The target was a DUF4440 domain-containing protein from Xanthomonadales.

Target sequence: MTTRAEILELERAFWQAMVDQQPTKAAALLPEKASMVSMYGVHHFSPAEYVAMAEQGTARVTGFSFSDEEVFFPIDDVAILTYKVRQNFEVDGKPQEMICFDSTTWAKRDGKWLAAAHTETPAQQGKPA

Starting nanobody, numbered sequentially along the chain: QVQLQESGGGLVQTGGSLRLSCKASGRLSDLNLLAWSRQAPGKQREFVASIISPGDRTYYSGSVKGRFTVSRDNAKETVYLQMNDLKPEDSAVYYCAASRNPFGYGGSDVVDYWGRGTQVTVSS

Modelled complex:
Amino acid sequence: MTTRAEILELERAFWQAMVDQQPTKAAALLPEKASMVSMYGVHHFSPAEYVAMAEQGTARVTGFSFSDEEVFFPIDDVAILTYKVRQNFEVDGKPQEMICFDSTTWAKRDGKWLAAAHTETPAQQGKPA
Amino acid sequence: QVQLQESGGGLVQTGGSLRLSCKASGRLSDLNLLAWSRQAPGKQREFVASIISPGDRTYYSGSVKGRFTVSRDNAKETVYLQMNDLKPEDSAVYYCAASRNPFGYGGSDVVDYWGRGTQVTVSS
């Protein structure tokens, strides 16, 4: 039986791979079609597409801290994780910080948990400059 | 570092059309989220349209879908917003926005670069 702690470890492994700039390691946790939902739209991507985009970017996560974590198993092979994240990142070498509310749907396929869908909402909305 | 500069705003009558341009100072093909947002007086900034790589998928808010078209021309380092059938409620400052890596963390909500905005005013 998969536990809350095991799902959290998988989520941390994805974020740690981003911090470590190892996009192929993060992509190993993705199914062939993964989704991300944000205020700017719905992104569908494969592991290969994830790696290609990650290798082009100058924004990168440099640290993260989870809080208020909750894990639900609506069925045995599906876990829904919700949490608050304080993330540190750089854009063109300039450090920034953001607090977001996130969810990830993990689905088990052929004995392996994969991050099928991720949503992220900033804790506070800003105005344009 | 990338700078974004919008142009093409102005005064137009209801039912009219405008085409906004956003020129990037760097290579547009490296900007994998390109978006337009707008802010009317007394309202929060709202999403208008986006074009997302890979695949150049486009998304529109419900209020503009079918009337507005976002596109890009990488050779000219320019993203466009074609606005047709304009209504008074489309009056706002329109902002160009971009991100290099919308997938690299939960930060698809992180816009790396914002333009200064261009005013669109739709008269009755």
């Amino acid at each position: 039986m998969t536990t809350r702690a095991e799902i959290l470890e998988l989520e941390r492994a994805f974020w740690q791979a981003m911090v470590d700039q190892q996009p192929t390691k993060a992509a190993a946790l993705l199914p062939e079609k993964a989704s991300m939902v944000s205020m700017y739209g719905v992104h569908h991507f494969s592991p290969a597409e994830y790696v290609a985009m990650a290798e082009q970017g100058t924004a990168r996560v440099t640290g993260f801290s989870f809080s208020d974590e909750e894990v639900f198993f609506p069925i045995d092979d599906v876990a829904i994780l919700t949490y608050k994240v304080r993330q540190n990142f750089e854009v063109d070498g300039k450090p920034q910080e953001m607090i977001c509310f996130d969810s990830t749907t993990w689905a088990k396929r052929d004995g392996k948990w994969l991050a099928a869908a991720h949503t992220e909402t900033p804790a506070q909305q800003g105005k344009p400059a | 570092q990338v700078q974004l500069q919008e142009s093409g705003g102005g005064l137009v009558q209801t039912g009219g059309s405008l085409r906004l341009s956003c020129k990037a100072s760097g290579r547009l093909s490296d900007l994998n989220l390109l978006a337009w947002s707008r802010q009317a007086p007394g309202k929060q900034r709202e999403f208008v349209a986006s074009i997302i790589s890979p695949g150049d998928r486009t998304y529109y808010s419900g209020s503009v879908k079918g009337r507005f078209t976002v596109s890009r021309d990488n050779a000219k380092e320019t993203v466009y917003l074609q606005m047709n059938d304009l209504k008074p409620e489309d009056s706002a400052v329109y902002y160009c926005a971009a991100s290099r890596n919308p997938f690299g963390y939960g930060g698809s909500d992180v816009v790396d670069y914002w333009g200064r905005g261009t005013q669109v005013t739709v008269s009755s």

All structures and binding outcomes here were computational predictions, and none was measured.

The first step was S108G in the binder's CDR3, where Ser108 only grazed target Tyr40. Predicted binding held steady. The glycine backbone hydrogen-bonded to target Glu120, suggesting that this position could contribute without a side chain. The starting design remained the reference, the best design so far.

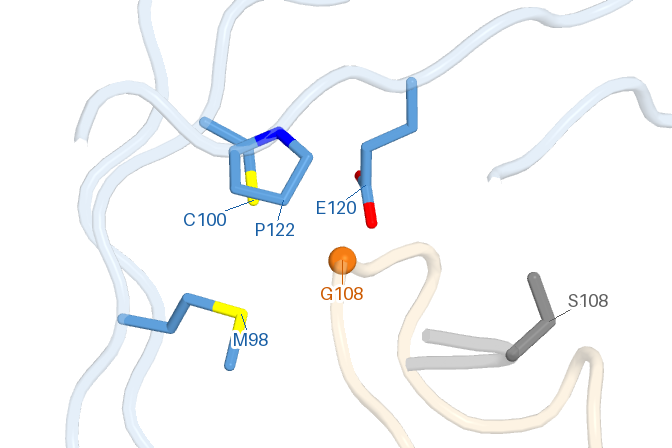
S108G near target Glu120 and Pro122, with the old side chain gray, the new one orange and target residues blue, as in all close-ups. Dashes in these pictures mark polar contacts in a single prediction; the discussion ignores those that don't recur across predictions.

Next came D109S, replacing a CDR3 aspartate that rested against target Pro122. The model annotated it as probably a better binder. Serine kept that contact and hydrogen-bonded with target Glu120, while binder Tyr105 moved from target Ala59 to Phe14, Trp15 and Thr104. Removing a negative charge near the glutamate may have let the loop settle. This design became the reference.

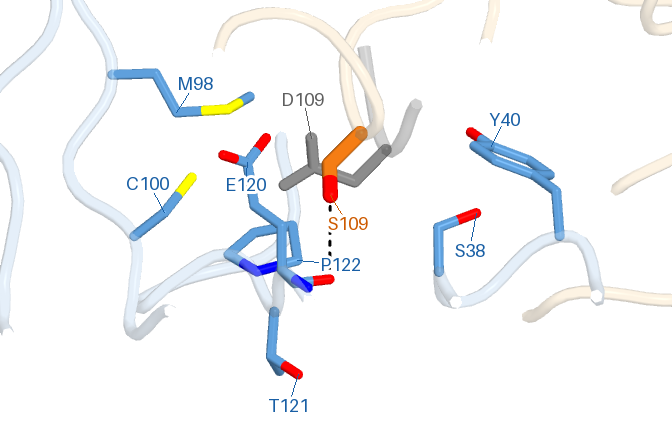
D109S among target Tyr40, Glu120, Thr121 and Pro122.

F103L/Y105L/S108T changed three CDR3 residues. Phe103 had packed against target His43, Phe45, Tyr50 and Met53, and Tyr105 in a pocket formed by target Phe14, Trp15, Met18, Thr104 and His118. Ser108 had touched target Met36 and hydrogen-bonded to Glu120. The computed verdict was little change. Leu103 kept the ring's partners, Leu105 made only faint contact, and Thr108 added a hydrogen bond to target Gln87. Gains and losses may have cancelled, and the reference stayed.

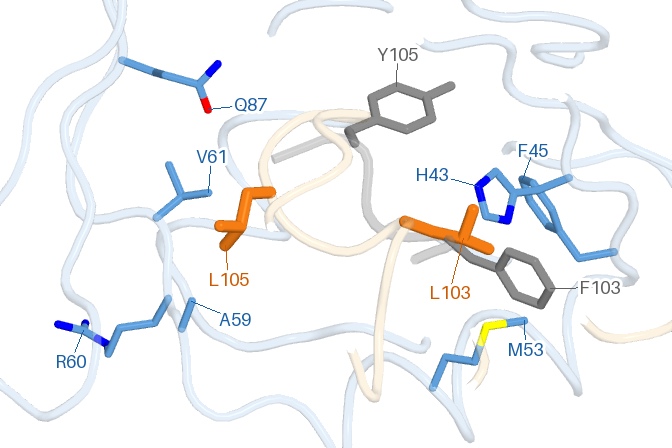
Y105L and F103L with target His43, Phe45, Met53 and Ala59, the old binder overlaid on the new pose.

Y59F removed the hydroxyl from a CDR2 tyrosine that lay against target Gly41 and Val42 and hydrogen-bonded to the Val42 backbone. Engineered into the reference, the mutation preserved predicted binding. Phenylalanine kept the packing without the bond, so the hydroxyl appeared dispensable. The mutation was not carried forward.

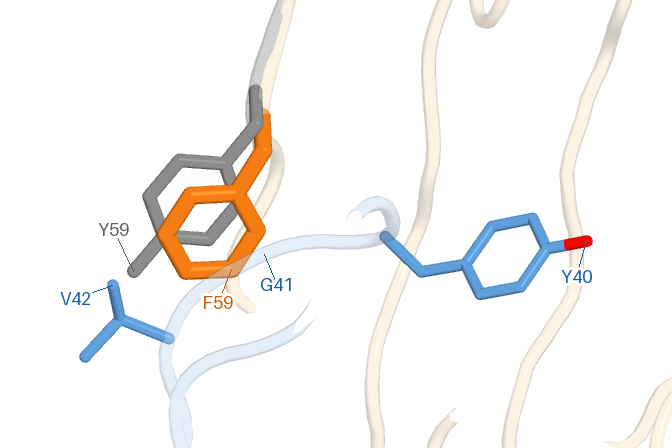
Y59F beside target Tyr40, Gly41 and Val42.

Y59I/F103Y/Y113K altered that same tyrosine, the phenylalanine beside target His43 and Phe45, and CDR3 Tyr113, which hydrogen-bonded to target Thr58. The variant was predicted to be strongly affinity-lowering and was dropped. No reliable complex emerged, so there were no contacts to explain the loss or assign it to one mutation.

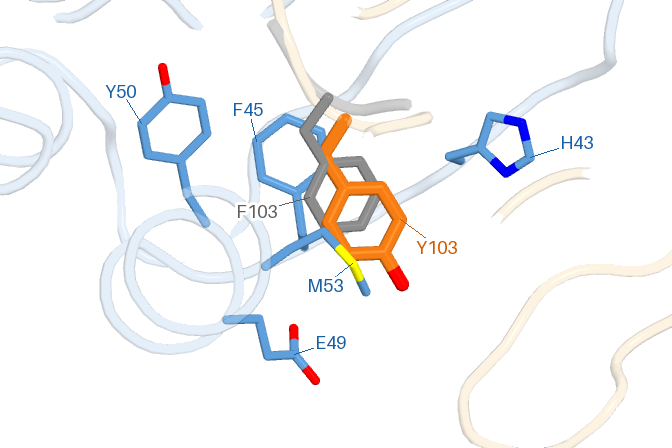
F103Y near target His43, Phe45, Tyr50 and Met53.

Y105R/S108G/Y113K replaced the binder's pocket tyrosine, its serine bonded to target Glu120 and its tyrosine bonded to target Thr58. These mutations probably left the binder holding the target less tightly, according to the model. Arg105 formed a salt bridge with target Glu11, and Lys113 with target Asp92, while Gly108 hardly reached Glu120. Burying a charge in a largely hydrophobic pocket may have cost more than the bridges returned, though that effect was not isolated. The reference was unchanged.

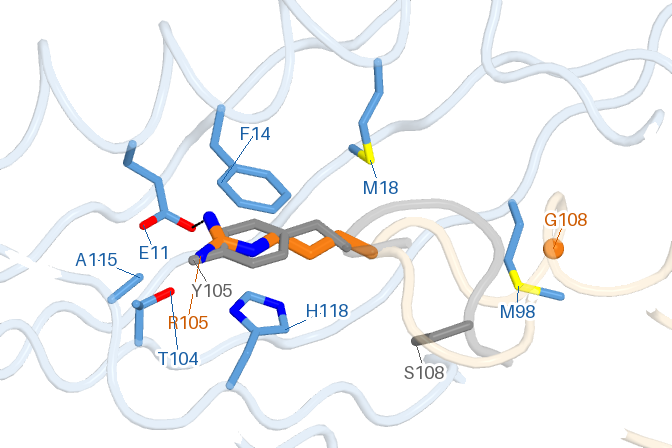
Y105R and S108G with target Glu11, Phe14, Met18 and His118.

A35M/D112F/Y113K changed CDR1 Ala35, which touched target Tyr40, CDR3 Asp112, which touched target Val91, and again Tyr113. Computed binding was far lower, and the variant was discarded. The model could not place it convincingly. Methionine might have crowded target Tyr40, but the cause remained unresolved.

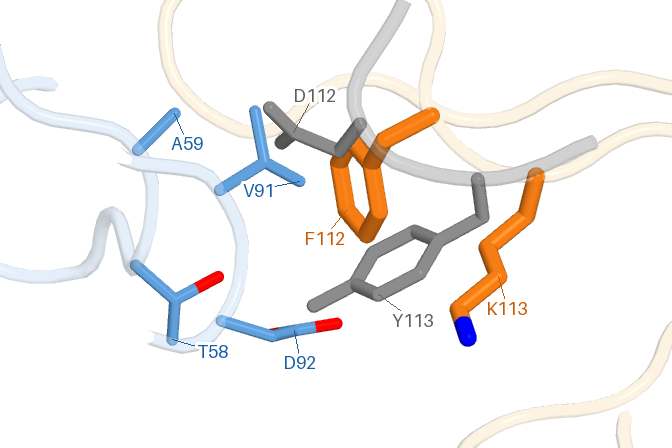
D112F and Y113K near target Thr58, Val91 and Asp92.

G104D added a side chain to a CDR3 glycine that brushed target Met18, Met36 and Tyr50. It was annotated as probably a neutral change. Aspartate packed against Met18 and hydrogen-bonded to Tyr50 of the target, while binder Tyr105 lost contact with target Thr104. The cost of shielding a charge from water may have offset the new bond. The reference stayed.

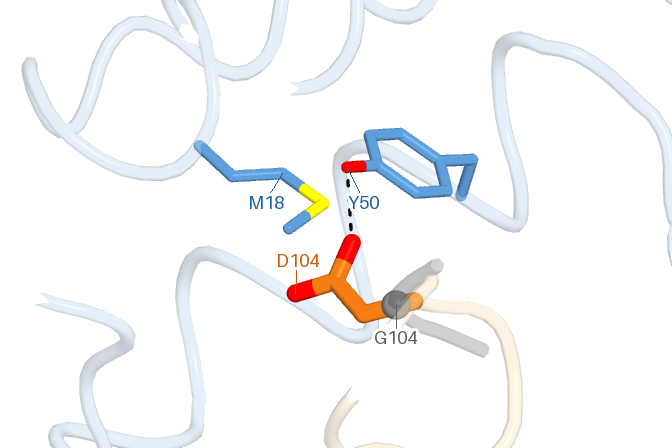
G104D beside target Met18 and Tyr50.

G104N/Y105W/S109N changed the same glycine, the pocket tyrosine, and the serine contacting target Glu120 and Pro122. The predicted verdict was improved binding. Asn104 hydrogen-bonded to target Tyr50 without bringing a charge. Trp105 retained the tyrosine's partners and also reached target Glu11 and Ala115, while Asn109 bonded to the backbones of target Met39 and Glu120. Fuller packing and neutral hydrogen bonds plausibly helped, although the credit could not be divided. All three mutations entered the reference.

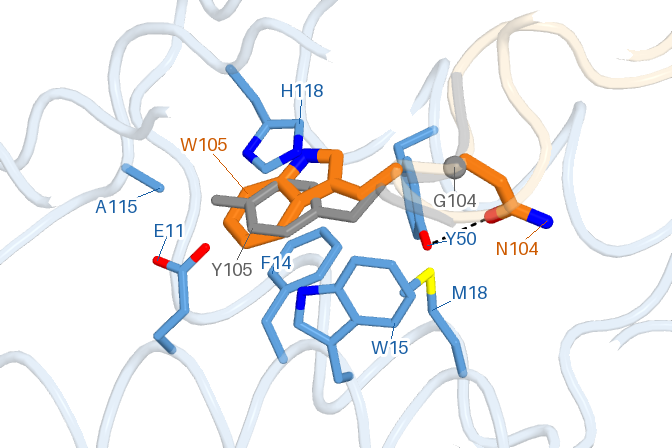
Y105W and G104N among target Phe14, Trp15, Met18, Tyr50 and His118.

P102N/G107T/S108G followed in CDR3. Pro102 had rested on target His43, the Gly107 backbone had bonded to target Gln87 and Glu120, and Ser108 had also bonded to Glu120. Built into the reference, the set tightened predicted binding. Asn102 added a hydrogen bond to target His43, while Thr107 made little contact. The Gly108 backbone bonded to target Ser38 and Glu120, and that of binder Gly106 picked up target Gln87. Since S108G alone had been neutral earlier, the gain probably depended on its new neighbors. This became the reference.

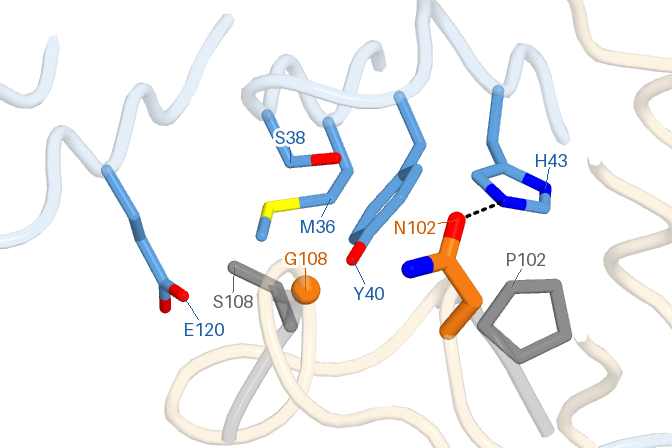
S108G and P102N with target Ser38, His43 and Glu120.

S50L replaced a CDR2 serine that hydrogen-bonded to the backbone of target Tyr40. The variant was predicted to be sharply affinity-lowering and was set aside. Leucine touched Tyr40 but could not supply the bond. Binder Phe47 also lost that tyrosine, and binder Tyr59 lost target Gly41 and Val42, suggesting that the added bulk pushed the surfaces apart.

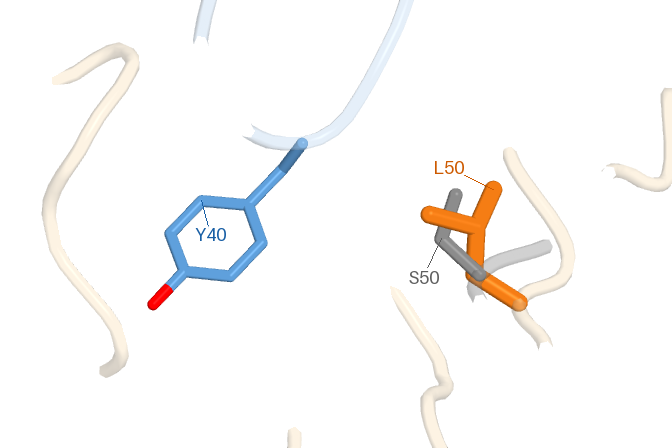
S50L beside target Tyr40.

Y59I was then tested alone, removing the ring that lay against target Gly41 and Val42. In the model, it probably left the binder attached far less tightly. Isoleucine only skimmed target Tyr40 and Gly41. Because phenylalanine had been tolerated, the flat ring appeared to be what mattered, and its loss could also explain the earlier Y59I/F103Y/Y113K result. Tyr59 was retained.

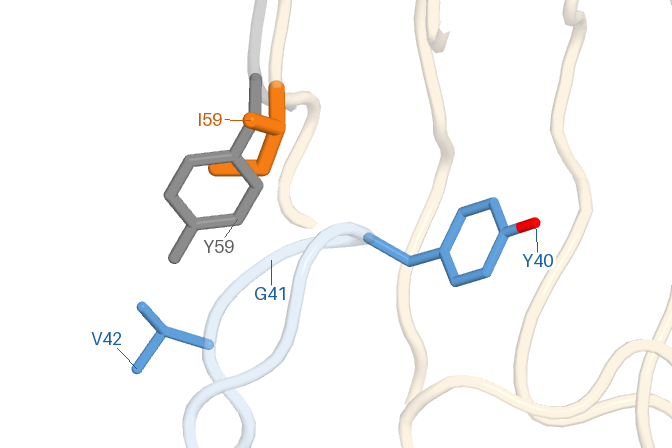
Y59I near target Tyr40, Gly41 and Val42.

S50F put a ring in place of the serine bonded to the target's Tyr40 backbone. Predicted binding was much lower. Phenylalanine packed against Tyr40, but the hydrogen bond disappeared and binder Tyr59 lost target Val42. As with leucine, hydrophobic bulk seemed a poor substitute for a small polar group. The reference stood.

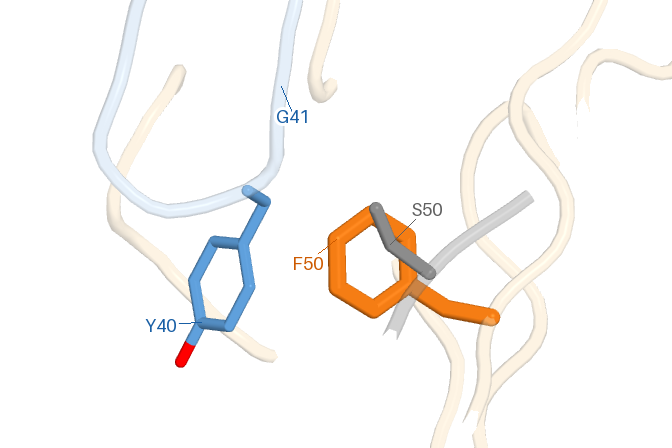
S50F beside target Tyr40 and Gly41.

L33F enlarged a CDR1 leucine that packed against target Tyr40. It was annotated as probably a much worse binder and was not kept. Phe33 still touched the target tyrosine, but binder framework residue Phe47 no longer did. The larger ring may have disturbed a snug cradle, though the contacts changed little for so large a drop.

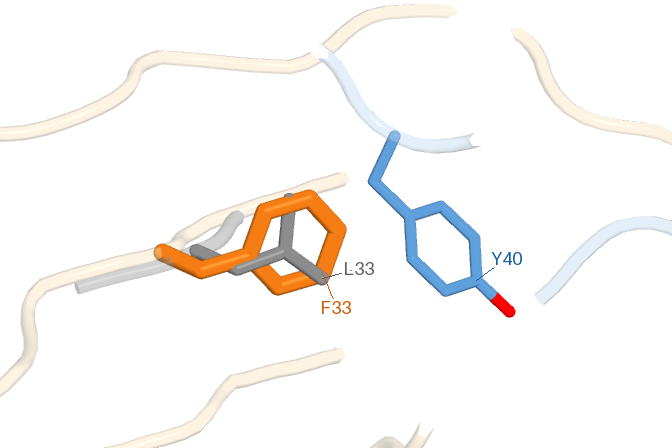
L33F beside target Tyr40.

R100L/G106R/D112Y changed CDR3 Arg100, which rested on target Thr58, Gly106, whose backbone bonded to target Gln87 and Glu120, and Asp112, beside target Val91. The computed verdict was greatly worsened binding, so the reference stayed. No trustworthy pose was found. Arginine may have been too large for the glycine's place, but the mutations could not be separated.

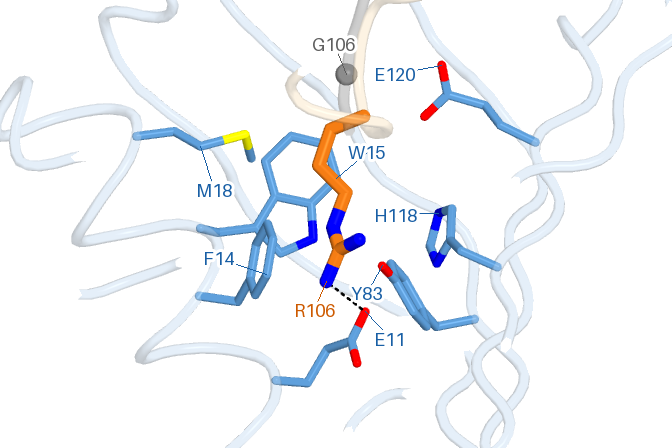
G106R with target Phe14, Trp15, His118 and Glu120.

L33R/N109R/Y113I replaced the leucine against target Tyr40, the asparagine bonded to the target's Met39 and Glu120 backbones, and a tyrosine now scarcely touching target Thr58 and Asp92. Together they greatly loosened predicted binding and were dropped. The binding mode was uncertain, so a poor fit for the long, charged arginines was only a guess.

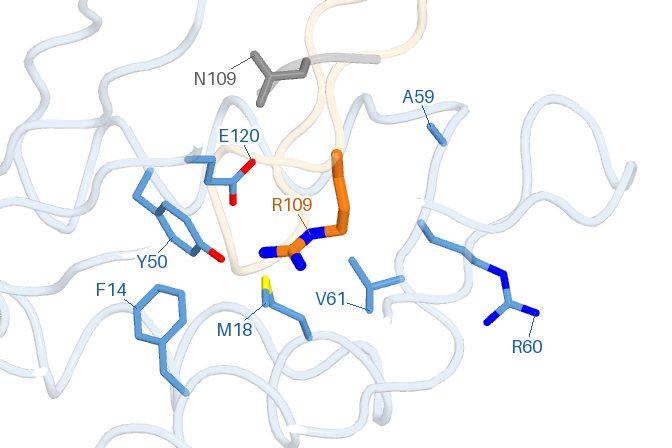
N109R with target Phe14, Met18, Tyr50 and Glu120, the variant overlaid on the earlier design's pose.

S50A removed just the hydroxyl that bonded to the target's Tyr40 backbone. The variant was predicted to be affinity-lowering, though less severely than leucine or phenylalanine. Alanine made only slight contact with Tyr40. The comparison suggested that the hydrogen bond mattered in itself and that bulk added a further penalty. Ser50 was kept.

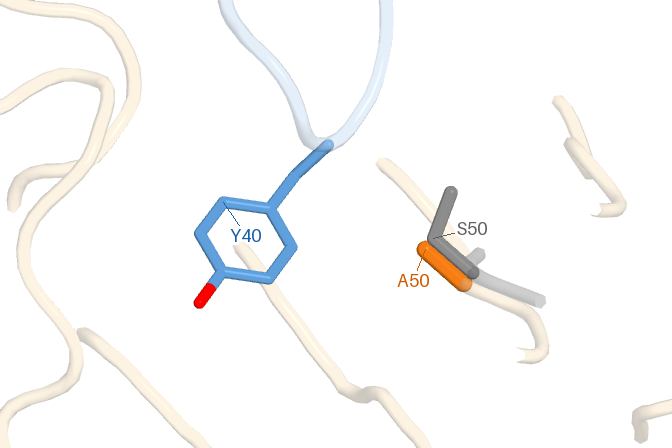
S50A beside target Tyr40.

N101T replaced a CDR3 asparagine that packed against target Gly57 and Ala59 and hydrogen-bonded to the Ala59 backbone. By the model's estimate, the binder probably held the target just as tightly. Threonine kept the packing and lost the bond, which therefore seemed to contribute little. The reference was unchanged.

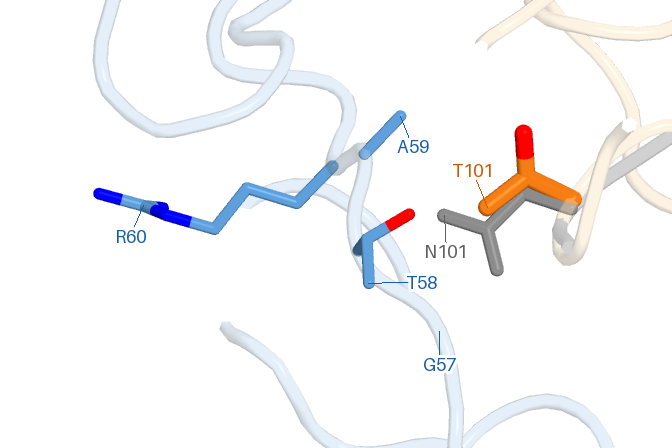
N101T near target Gly57, Thr58 and Ala59.

The best design overall carried P102N/G104N/Y105W/G107T/S108G/D109N relative to the start, all in CDR3. It had a confidently modelled interface and was predicted to bind far better than the starting nanobody.

Final sequence: QVQLQESGGGLVQTGGSLRLSCKASGRLSDLNLLAWSRQAPGKQREFVASIISPGDRTYYSGSVKGRFTVSRDNAKETVYLQMNDLKPEDSAVYYCAASRNNFNWGTGNVVDYWGRGTQVTVSS

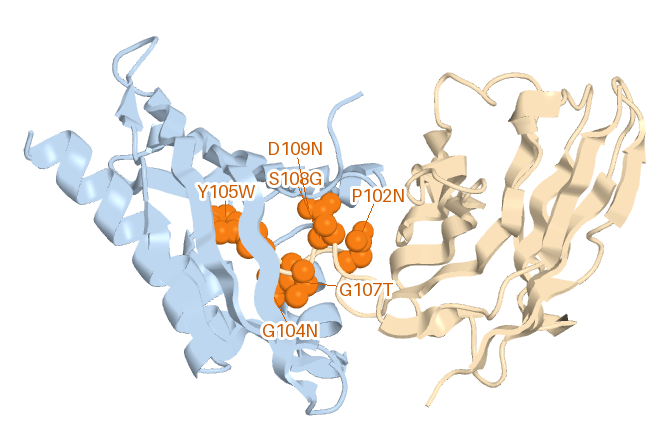
The final complex, with the target pale blue, the binder pale orange and side chains that differ from the start as orange spheres.

Against target Tyr40, Gly41 and Val42, the predictions favored the binder's existing fit: leucine at 33, a small hydrogen-bonding serine at 50 and an aromatic ring at 59, with Phe47 and Val111 also touching the target tyrosine. They argued against extra bulk at 33 or 50 and against losing the ring at 59.

In CDR3, the predictions favored a hydrophobic residue at 103 against target His43, Phe45, Tyr50 and Met53, and tryptophan at 105 in the pocket lined by target Phe14, Trp15, Met18 and His118. Neutral polar side chains suited 102, 104 and 109, and glycines at 106 and 108 offered backbone bonds to target Glu120. Most of these preferences came from combined mutations and were less certain individually. Aspartate at 109 was best avoided, and no variant that introduced a charged residue improved predicted binding, even when it formed salt bridges.